Changing a minibinder against a C4-type zinc ribbon protein

The target is a C4-type zinc ribbon domain-containing protein from a Verrucomicrobiota bacterium, or possibly one domain of it. Its site takes in a helix that begins with prolines, a loop carrying two glutamates, a strand tyrosine and the end of the chain.

Target sequence: MKGILEKLLELQLLEFGGHGDQTSQSQAAALRAIIPPPVLVHYDRFRARGKKGVAVVRNQACGGCHMSVPIGLVSAVMRGEEIQLCENCGRYLCLPPPAEGQAAPAGVPPAARKANKAKALAHAV

Starting binder, 92 residues in four helices: SWLINFVKKNMGGSRFGRNLVRELKRLKRMLERGASKRAIRREARRLLRVARRRERIVRRLKARASGRKRRKYRGIITALIYAKHVFLAAID

Co-folded model of the target and the binder:
């Protein structure tokens, strides 16, 4: 029942959470197995640079690049019928969670997976 | 071939969709043959513009549609979004 955006956000929390334990790694692998490859190749562009590929829209701004998000795009994110990208930075846009105030996990381990971009692309295509 | 199959499923009944499948197959071959980064980026930028233009058209159609037609347009928009994801990654 969870949409692709929710799965991707869950993956991001696991991969940027600073927990290298076996349970977190297994959960991330399971999510990667069910997320569409085009989504993963795009998300992994950000992860390779140590950046989050999903950003929260707050006050009509992208939480990743802080640029204004056109009101029509905010409305599309709120409707939730399709996944949406920030027009400036390309991050996936999501709404703030209902349980505001949950602390983000500690910092990001460096992204070590630089290899095989062309193979990942060819596979996704 | 994930994207190619997804585009076939959601857009395969239209000339645009069949053309996009052909373009995706060409891009896949370029990637597999190790075509230059410049050549891949040039094609990906071109295809990105094509996908963005079509997405704007289909979003206008979806905005006026209901029921089965709206669901069909939503599927087409999703396929175009996934295509854009691949093209943006290829440009990078």
């Amino acid at each position: 029942m969870k949409g692709i955006l929710e799965k991707l956000l869950e993956l991001q929390l696991l991969e940027f959470g600073g927990h290298g334990d076996q349970t977190s790694q297994s959960q991330a692998a399971a999510l990667r197995a069910i997320i569409p490859p085009p989504v993963l190749v795009h998300y992994d562009r950000f992860r390779a640079r140590g950046k989050k590929g999903v950003a929260v829209v707050r006050n009509q701004a992208c939480g990743g690049c802080h640029m204004s998000v056109p009101i029509g795009l905010v409305s599309a994110v709120m409707r939730g019928e399709e996944i949406q990208l920030c027009e400036n930075c390309g991050r996936y846009l999501c709404l703030p969670p209902p349980a505001e105030g949950q602390a983000a996990p500690a910092g990001v381990p460096p992204a070590a997976r630089k290899a095989n971009k062309a193979k990942a692309l060819a596979h996704a295509v | 071939s994930w994207l190619i199959n997804f585009v076939k499923k959601n857009m395969g009944g239209s000339r645009f969709g069949r053309n996009l499948v052909r373009e995706l197959k060409r891009l896949k071959r370029m990637l597999e043959r190790g075509a230059s980064k410049r050549a891949i980026r040039r094609e990906a930028r071109r295809l990105l513009r094509v996908a963005r233009r079509r997405e704007r058209i289909v979003r206008r159609l979806k905005a006026r549609a209901s029921g089965r037609k709206r669901r069909k347009y939503r599927g087409i928009i999703t396929a175009l979004i996934y295509a854009k994801h691949v093209f943006l990654a290829a440009i990078d």

All structures and binding outcomes here come from computation rather than experiment. Each step makes one change to the binder and compares it with the running best, initially the starting design. Only improvements are carried forward.

Q: Does Lys9→Arg improve or worsen predicted binding?

A: Neither; it looks neutral. This helix 1 position has no lasting contact with the target as lysine or arginine, and it keeps its positive charge.

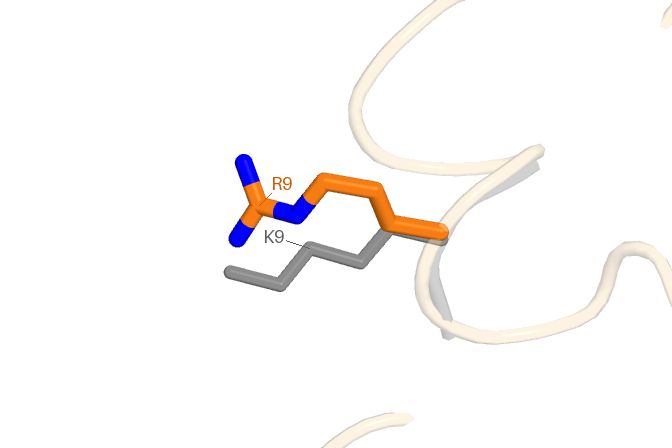
Lys9→Arg, old side chain gray and new orange, with no target residue (blue in other close-ups) near enough to draw. Dashes in these pictures mark polar contacts in a single prediction; some don't hold up in repeat predictions, and the text doesn't count them.

Q: Is Trp2→Tyr favourable or unfavourable for binding?

A: Neither; it is predicted to be neutral. Both rings, at the start of helix 1, lie against target Pro36, Pro37 and Pro38, and both residues make a backbone hydrogen bond with target Val125. Aromatic faces generally suit proline rings. Tryptophan stays.

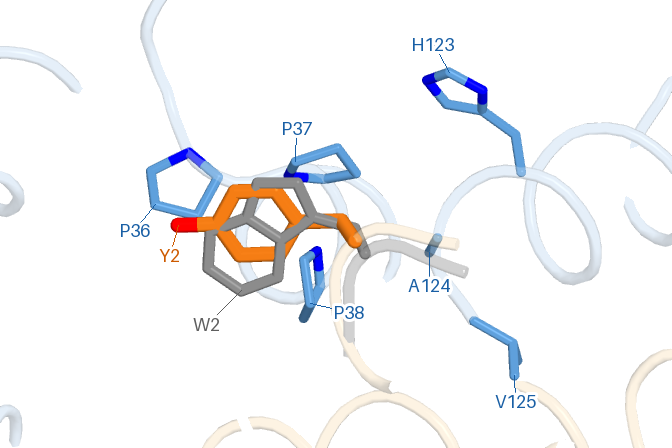
Trp2→Tyr beside target Pro36, Pro37, Pro38 and Val125.

Q: Is the Lys8→Arg variant a stronger binder than the running best, or a weaker one?

A: Neither; it is expected to bind equivalently. One positive side chain replaces another in helix 1, and neither steadily engages the target.

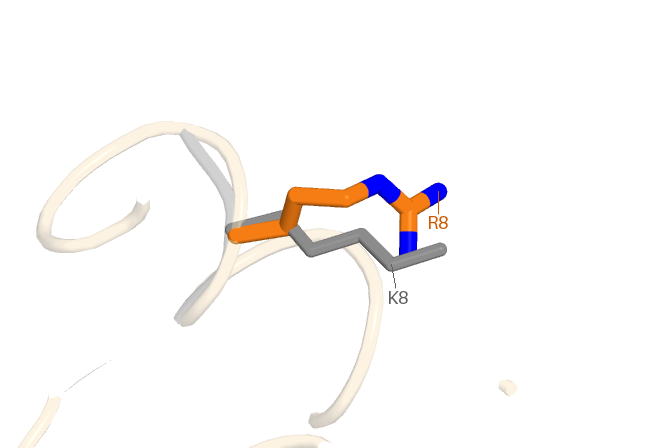
Lys8→Arg, with no target residue close enough to show.

Q: How does Glu32→Phe affect complex formation?

A: It is predicted to leave it about the same. The helix 2 glutamate only grazes target Ala122, and the phenylalanine finds no stable partner for its ring. Elsewhere, binder Arg74 loses its packing against target Glu82.

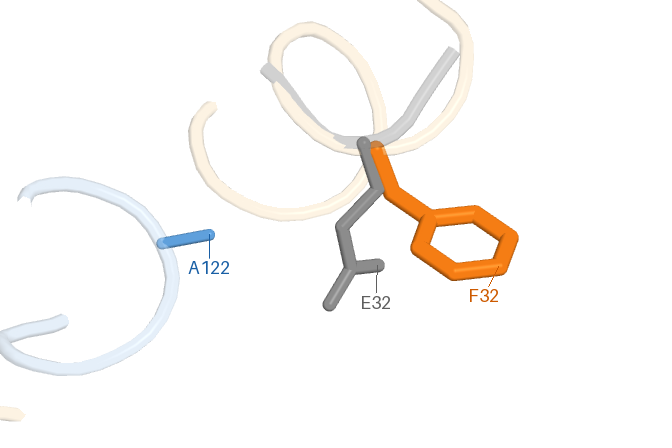
Glu32→Phe near target Ala122.

Q: Could Glu32→Asp weaken the interaction?

A: Unlikely; it is predicted to stay similar. The shorter acid brushes target Ala122 just as glutamate does. Binder Ala90 gains contact with target Leu121, without evident benefit.

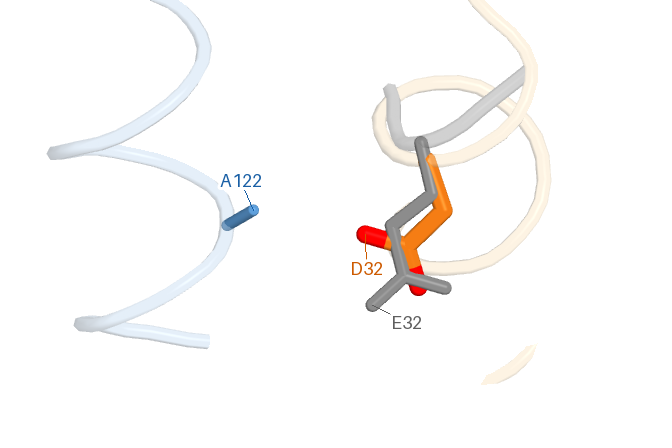
Glu32→Asp near target Ala122.

Q: Is binding preserved in the Leu31→Ile variant?

A: Yes, essentially preserved in the model. The helix 2 leucine rests on target Leu121 and Ala122, whereas isoleucine rests on target Ala118 and Ala122. One nonpolar contact seems to stand in for another.

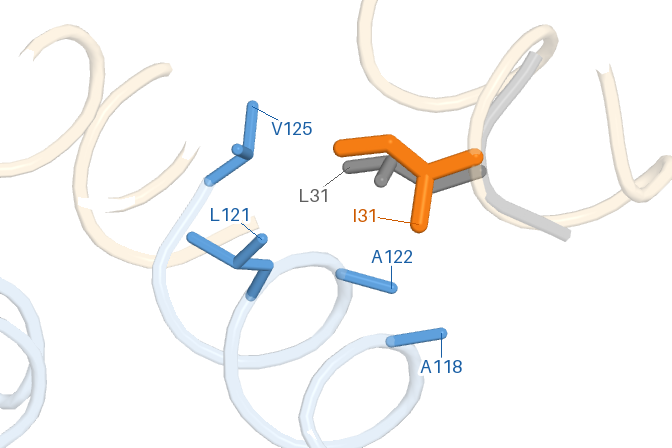
Leu31→Ile with target Ala118, Leu121, Ala122 and Val125.

Q: Does Ser1→Phe improve or worsen binding?

A: It is predicted to worsen it. At the binder's first position, both residues only skim target His123 and Val125, so the contacts do not explain the loss. Leaving a large nonpolar ring unburied is one possible cost.

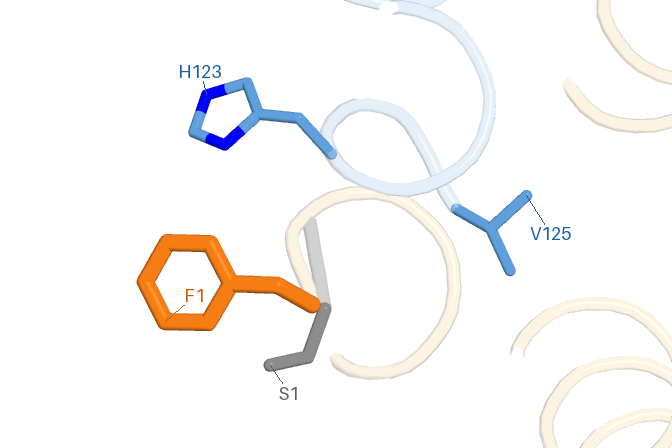
Ser1→Phe beside target His123 and Val125.

Q: Is Arg70→Ala favourable or unfavourable for binding?

A: Favourable, by prediction, and Ala70 joins the running best. The helix 4 arginine forms a salt bridge with target Glu81 but also sits near the positive target Arg79. Alanine has neither interaction.

Binder Ile81 and Ala90 gain packing against target Glu82 and Leu121 respectively. Meanwhile, binder Arg59 loses a hydrogen bond to target Gln84, binder Lys62 a salt bridge to target Glu82, and binder Arg74 its packing against target Glu81. Relief of charge repulsion may explain the gain, though these wider shifts could contribute.

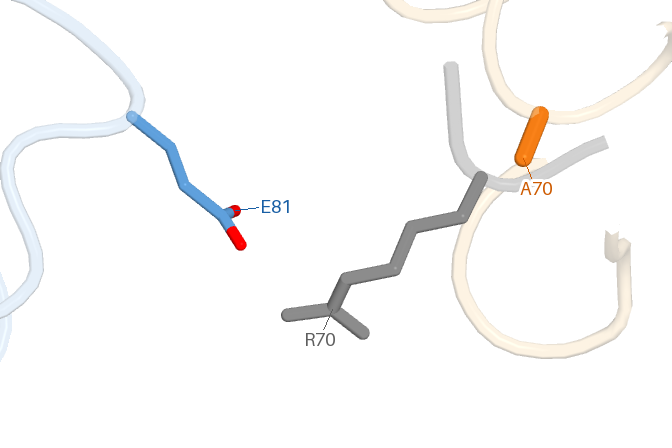
Arg70→Ala near target Glu81.

Q: Is the Ile4→Met variant a stronger binder than the running best, or a weaker one?

A: Neither; its computed binding is equivalent. Both helix 1 residues press against target Val125 and bond to it backbone to backbone, so either nonpolar shape appears to serve. Binder Lys28 trades its hydrogen bond to target Ala122 for packing.

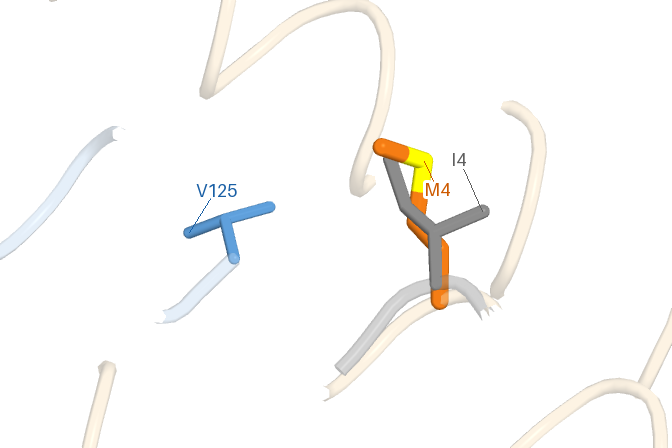
Ile4→Met beside target Val125.

Q: How does Asp92→Asn affect complex formation?

A: Complex formation is predicted to be disfavoured. The aspartate ending the binder lies against target Arg45, forms salt bridges with target Arg45 and Arg49, and hydrogen-bonds through its backbone to target Lys117. Asparagine makes only a backbone hydrogen bond to target Arg45, and binder Ala89 also loses its bond to target Lys117. Since the two side chains are similar in size, the missing negative charge is the likely cause.

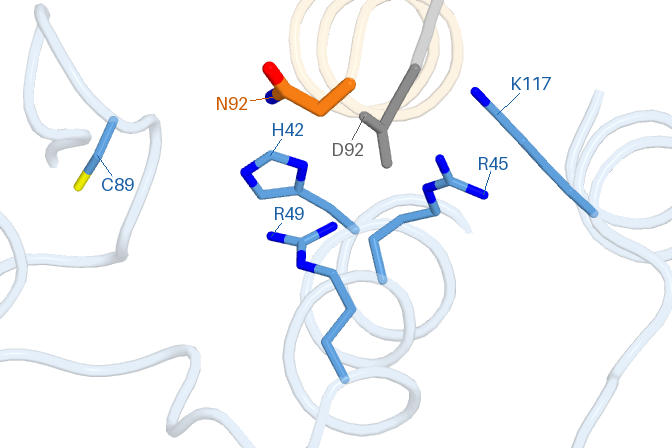
Asp92→Asn with target His42, Arg45, Arg49 and Lys117.

Q: Could Leu3→His weaken the interaction?

A: Yes, it is predicted to weaken it greatly. In helix 1, leucine nestles against target Val125 while its backbone hydrogen-bonds with target Ala124 and Val125. The histidine variant cannot be placed reliably on the target, so its contacts are unknown. A polar ring may fit poorly against this nonpolar chain end.

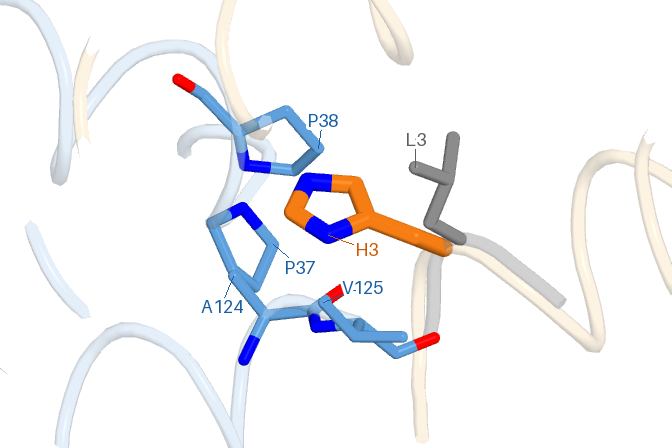
Leu3→His, laid onto the earlier design's pose, with target Pro37, Pro38, Ala124 and Val125.

Q: Is binding preserved when Trp2→Tyr is made with Ala70 in place?

A: Preserved and improved, the model predicts, and Tyr2 is carried forward. Both rings cover target Pro36, Pro37 and Pro38. In this background, however, tryptophan lacks the backbone hydrogen bond to target Val125, and the tyrosine variant restores it. Among other gains and losses, binder Lys62 recovers its salt bridge to target Glu82.

The same change is neutral in the starting design, where both bonds already exist. That may explain the difference, and it shows why a change must be judged in its background.

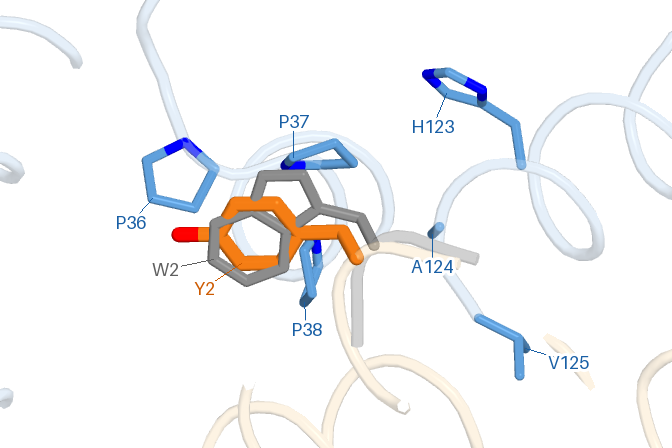
Trp2→Tyr with target Pro36, Pro37, Pro38 and Val125.

Q: Does Leu3→Tyr improve or worsen binding?

A: It worsens predicted binding sharply. Leucine supplies packing against target Val125 and backbone bonds to target Ala124 and Val125, while the tyrosine variant yields no trustworthy arrangement of the complex. Together with histidine, this suggests that the position tolerates rigid, polar-edged rings badly.

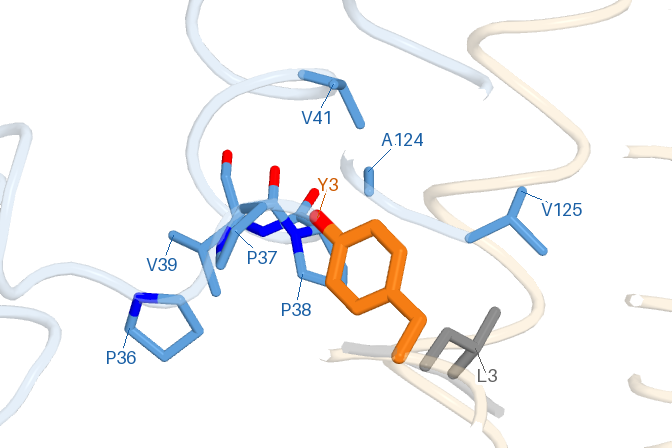
Leu3→Tyr, laid onto the earlier design's pose, with target Pro37, Pro38, Val41, Ala124 and Val125.

Q: Is Arg59→Gln favourable or unfavourable for binding?

A: Unfavourable, as computed. The helix 3 arginine forms a salt bridge with target Glu82, which the shorter, neutral glutamine hardly reaches. Binder Ile77 and Ile81 gain packing against that glutamate while binder Lys62 loses it, and binder Tyr82 leaves target Ile83. The new contacts apparently cannot replace the charge pair.

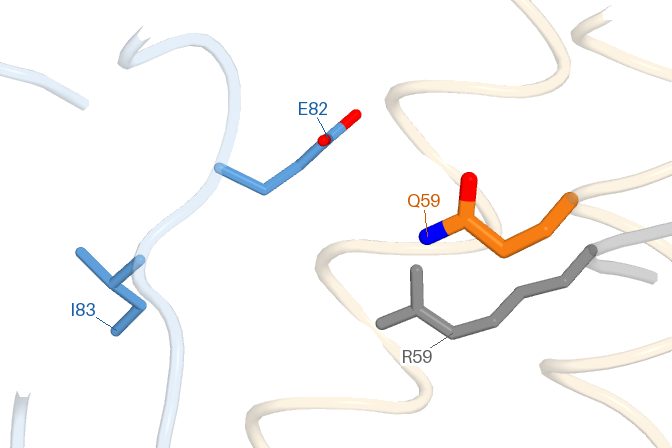
Arg59→Gln beside target Glu82 and Ile83.

Q: Is the His85→Gln variant a stronger binder than the running best, or a weaker one?

A: A weaker one, by prediction. The helix 4 histidine sits against target His42, Leu85 and Tyr92 and hydrogen-bonds to that tyrosine. Glutamine keeps the bond and the contacts with target His42 and Tyr92, but exchanges target Leu85 for Val39. Several other contacts shift too. Because the hydrogen bond survives, the likelier problem is that a flexible polar amide fills this largely nonpolar pocket less well.

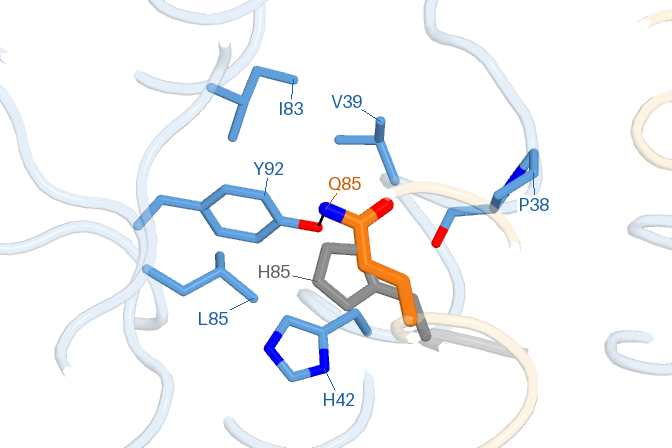
His85→Gln among target Val39, His42, Leu85 and Tyr92.

Q: How does Tyr2→Lys affect complex formation?

A: Complex formation is predicted to be strongly disfavoured. Tyrosine covers target Pro36, Pro37 and Pro38 and makes a backbone bond with target Val125. With lysine, the binder's placement is too uncertain to read contacts from. Both tryptophan and tyrosine are accepted here, so the prolines probably need a broad face that a charged, flexible chain cannot offer.

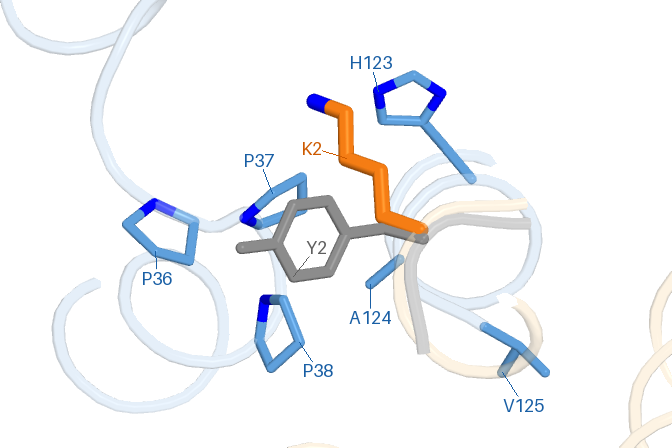
Tyr2→Lys, laid onto the earlier design's pose, with target Pro36, Pro37, Pro38 and Val125.

Q: Could His85→Leu weaken the interaction?

A: Unlikely; it is predicted to strengthen it, and the change enters the running best. Leucine gives up the hydrogen bond to target Tyr92, retains packing against target His42, Leu85 and Tyr92, and adds target Pro38 and Val39.

Binder Lys28, Leu88 and Ala90 also gain contacts, but they do so with glutamine too, so fuller nonpolar packing in the pocket is the more convincing explanation. The gain comes even though binder Lys62 loses its salt bridge to target Glu82.

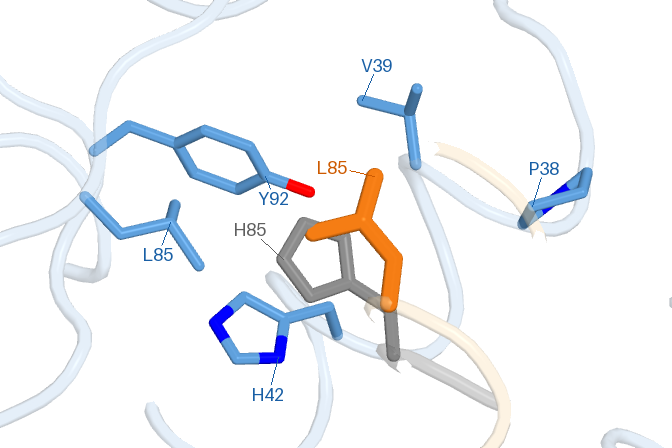
His85→Leu among target Pro38, Val39, His42, Leu85 and Tyr92.

Q: Is binding preserved in the Glu32→Ala variant?

A: Yes, it is predicted to be essentially preserved. Glutamate's glancing contact with target Ala122 disappears, as does the hydrogen bond from binder Lys28 to that residue, while binder Ala89 meets target Arg45. As with phenylalanine and aspartate, the side chain here seems to matter little.

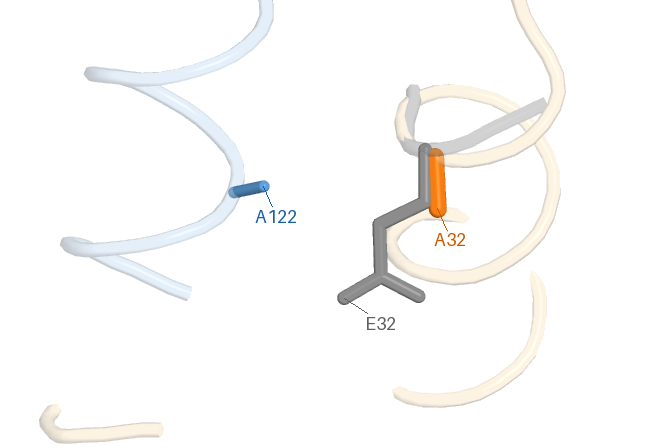
Glu32→Ala near target Ala122.

Q: Does Ile77→Leu improve or worsen binding?

A: Neither; the prediction looks neutral. Both helix 4 side chains only brush target Glu82. A few contacts appear elsewhere, including a salt bridge from binder Lys62 to target Glu81, but bring no clear advantage.

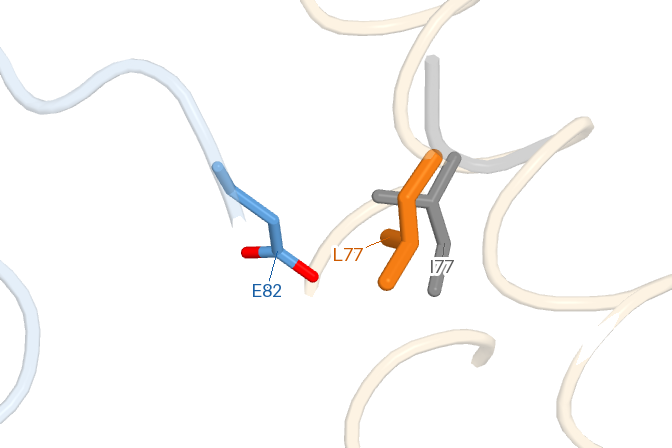
Ile77→Leu near target Glu82.

The best design overall carries Arg70→Ala, Trp2→Tyr and His85→Leu. It is predicted to bind far better than the starting design, and its interface is modelled with confidence.

Final sequence: SYLINFVKKNMGGSRFGRNLVRELKRLKRMLERGASKRAIRREARRLLRVARRRERIVRRLKARASGRKARKYRGIITALIYAKLVFLAAID

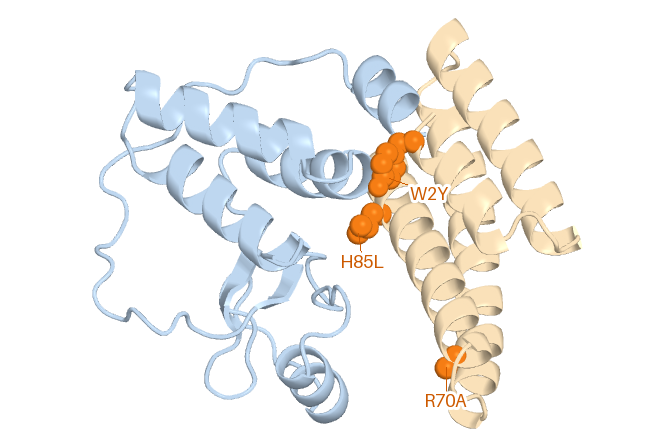
The final complex, with the target pale blue, the binder pale orange and the side chains that differ from the start as orange spheres.

In helix 1 of the binder, the predictions favour an aromatic residue at position 2 over the target's prolines, with tyrosine preferred once Ala70 is present. They favour leucine at position 3 and accept isoleucine or methionine at position 4, and all three backbones bond to target Val125. In helix 4, they favour leucine over histidine, and histidine over glutamine, at position 85. Binder Leu24, Lys28, Tyr82, Val86 and Leu88 also line the modelled interface, but no step tests them.

Around this packing, the predictions favour matched charges: an acid at binder position 92 for target Arg45 and Arg49, and arginine at binder position 59 for target Glu82. At binder position 70 they prefer alanine to an arginine that approaches target Arg79. They argue against phenylalanine at binder position 1 and neutral amides at 59 and 92, and most strongly against lysine at 2 and histidine or tyrosine at 3. Binder positions 8, 9, 31, 32 and 77 tolerate the changes tried, with no predicted gain.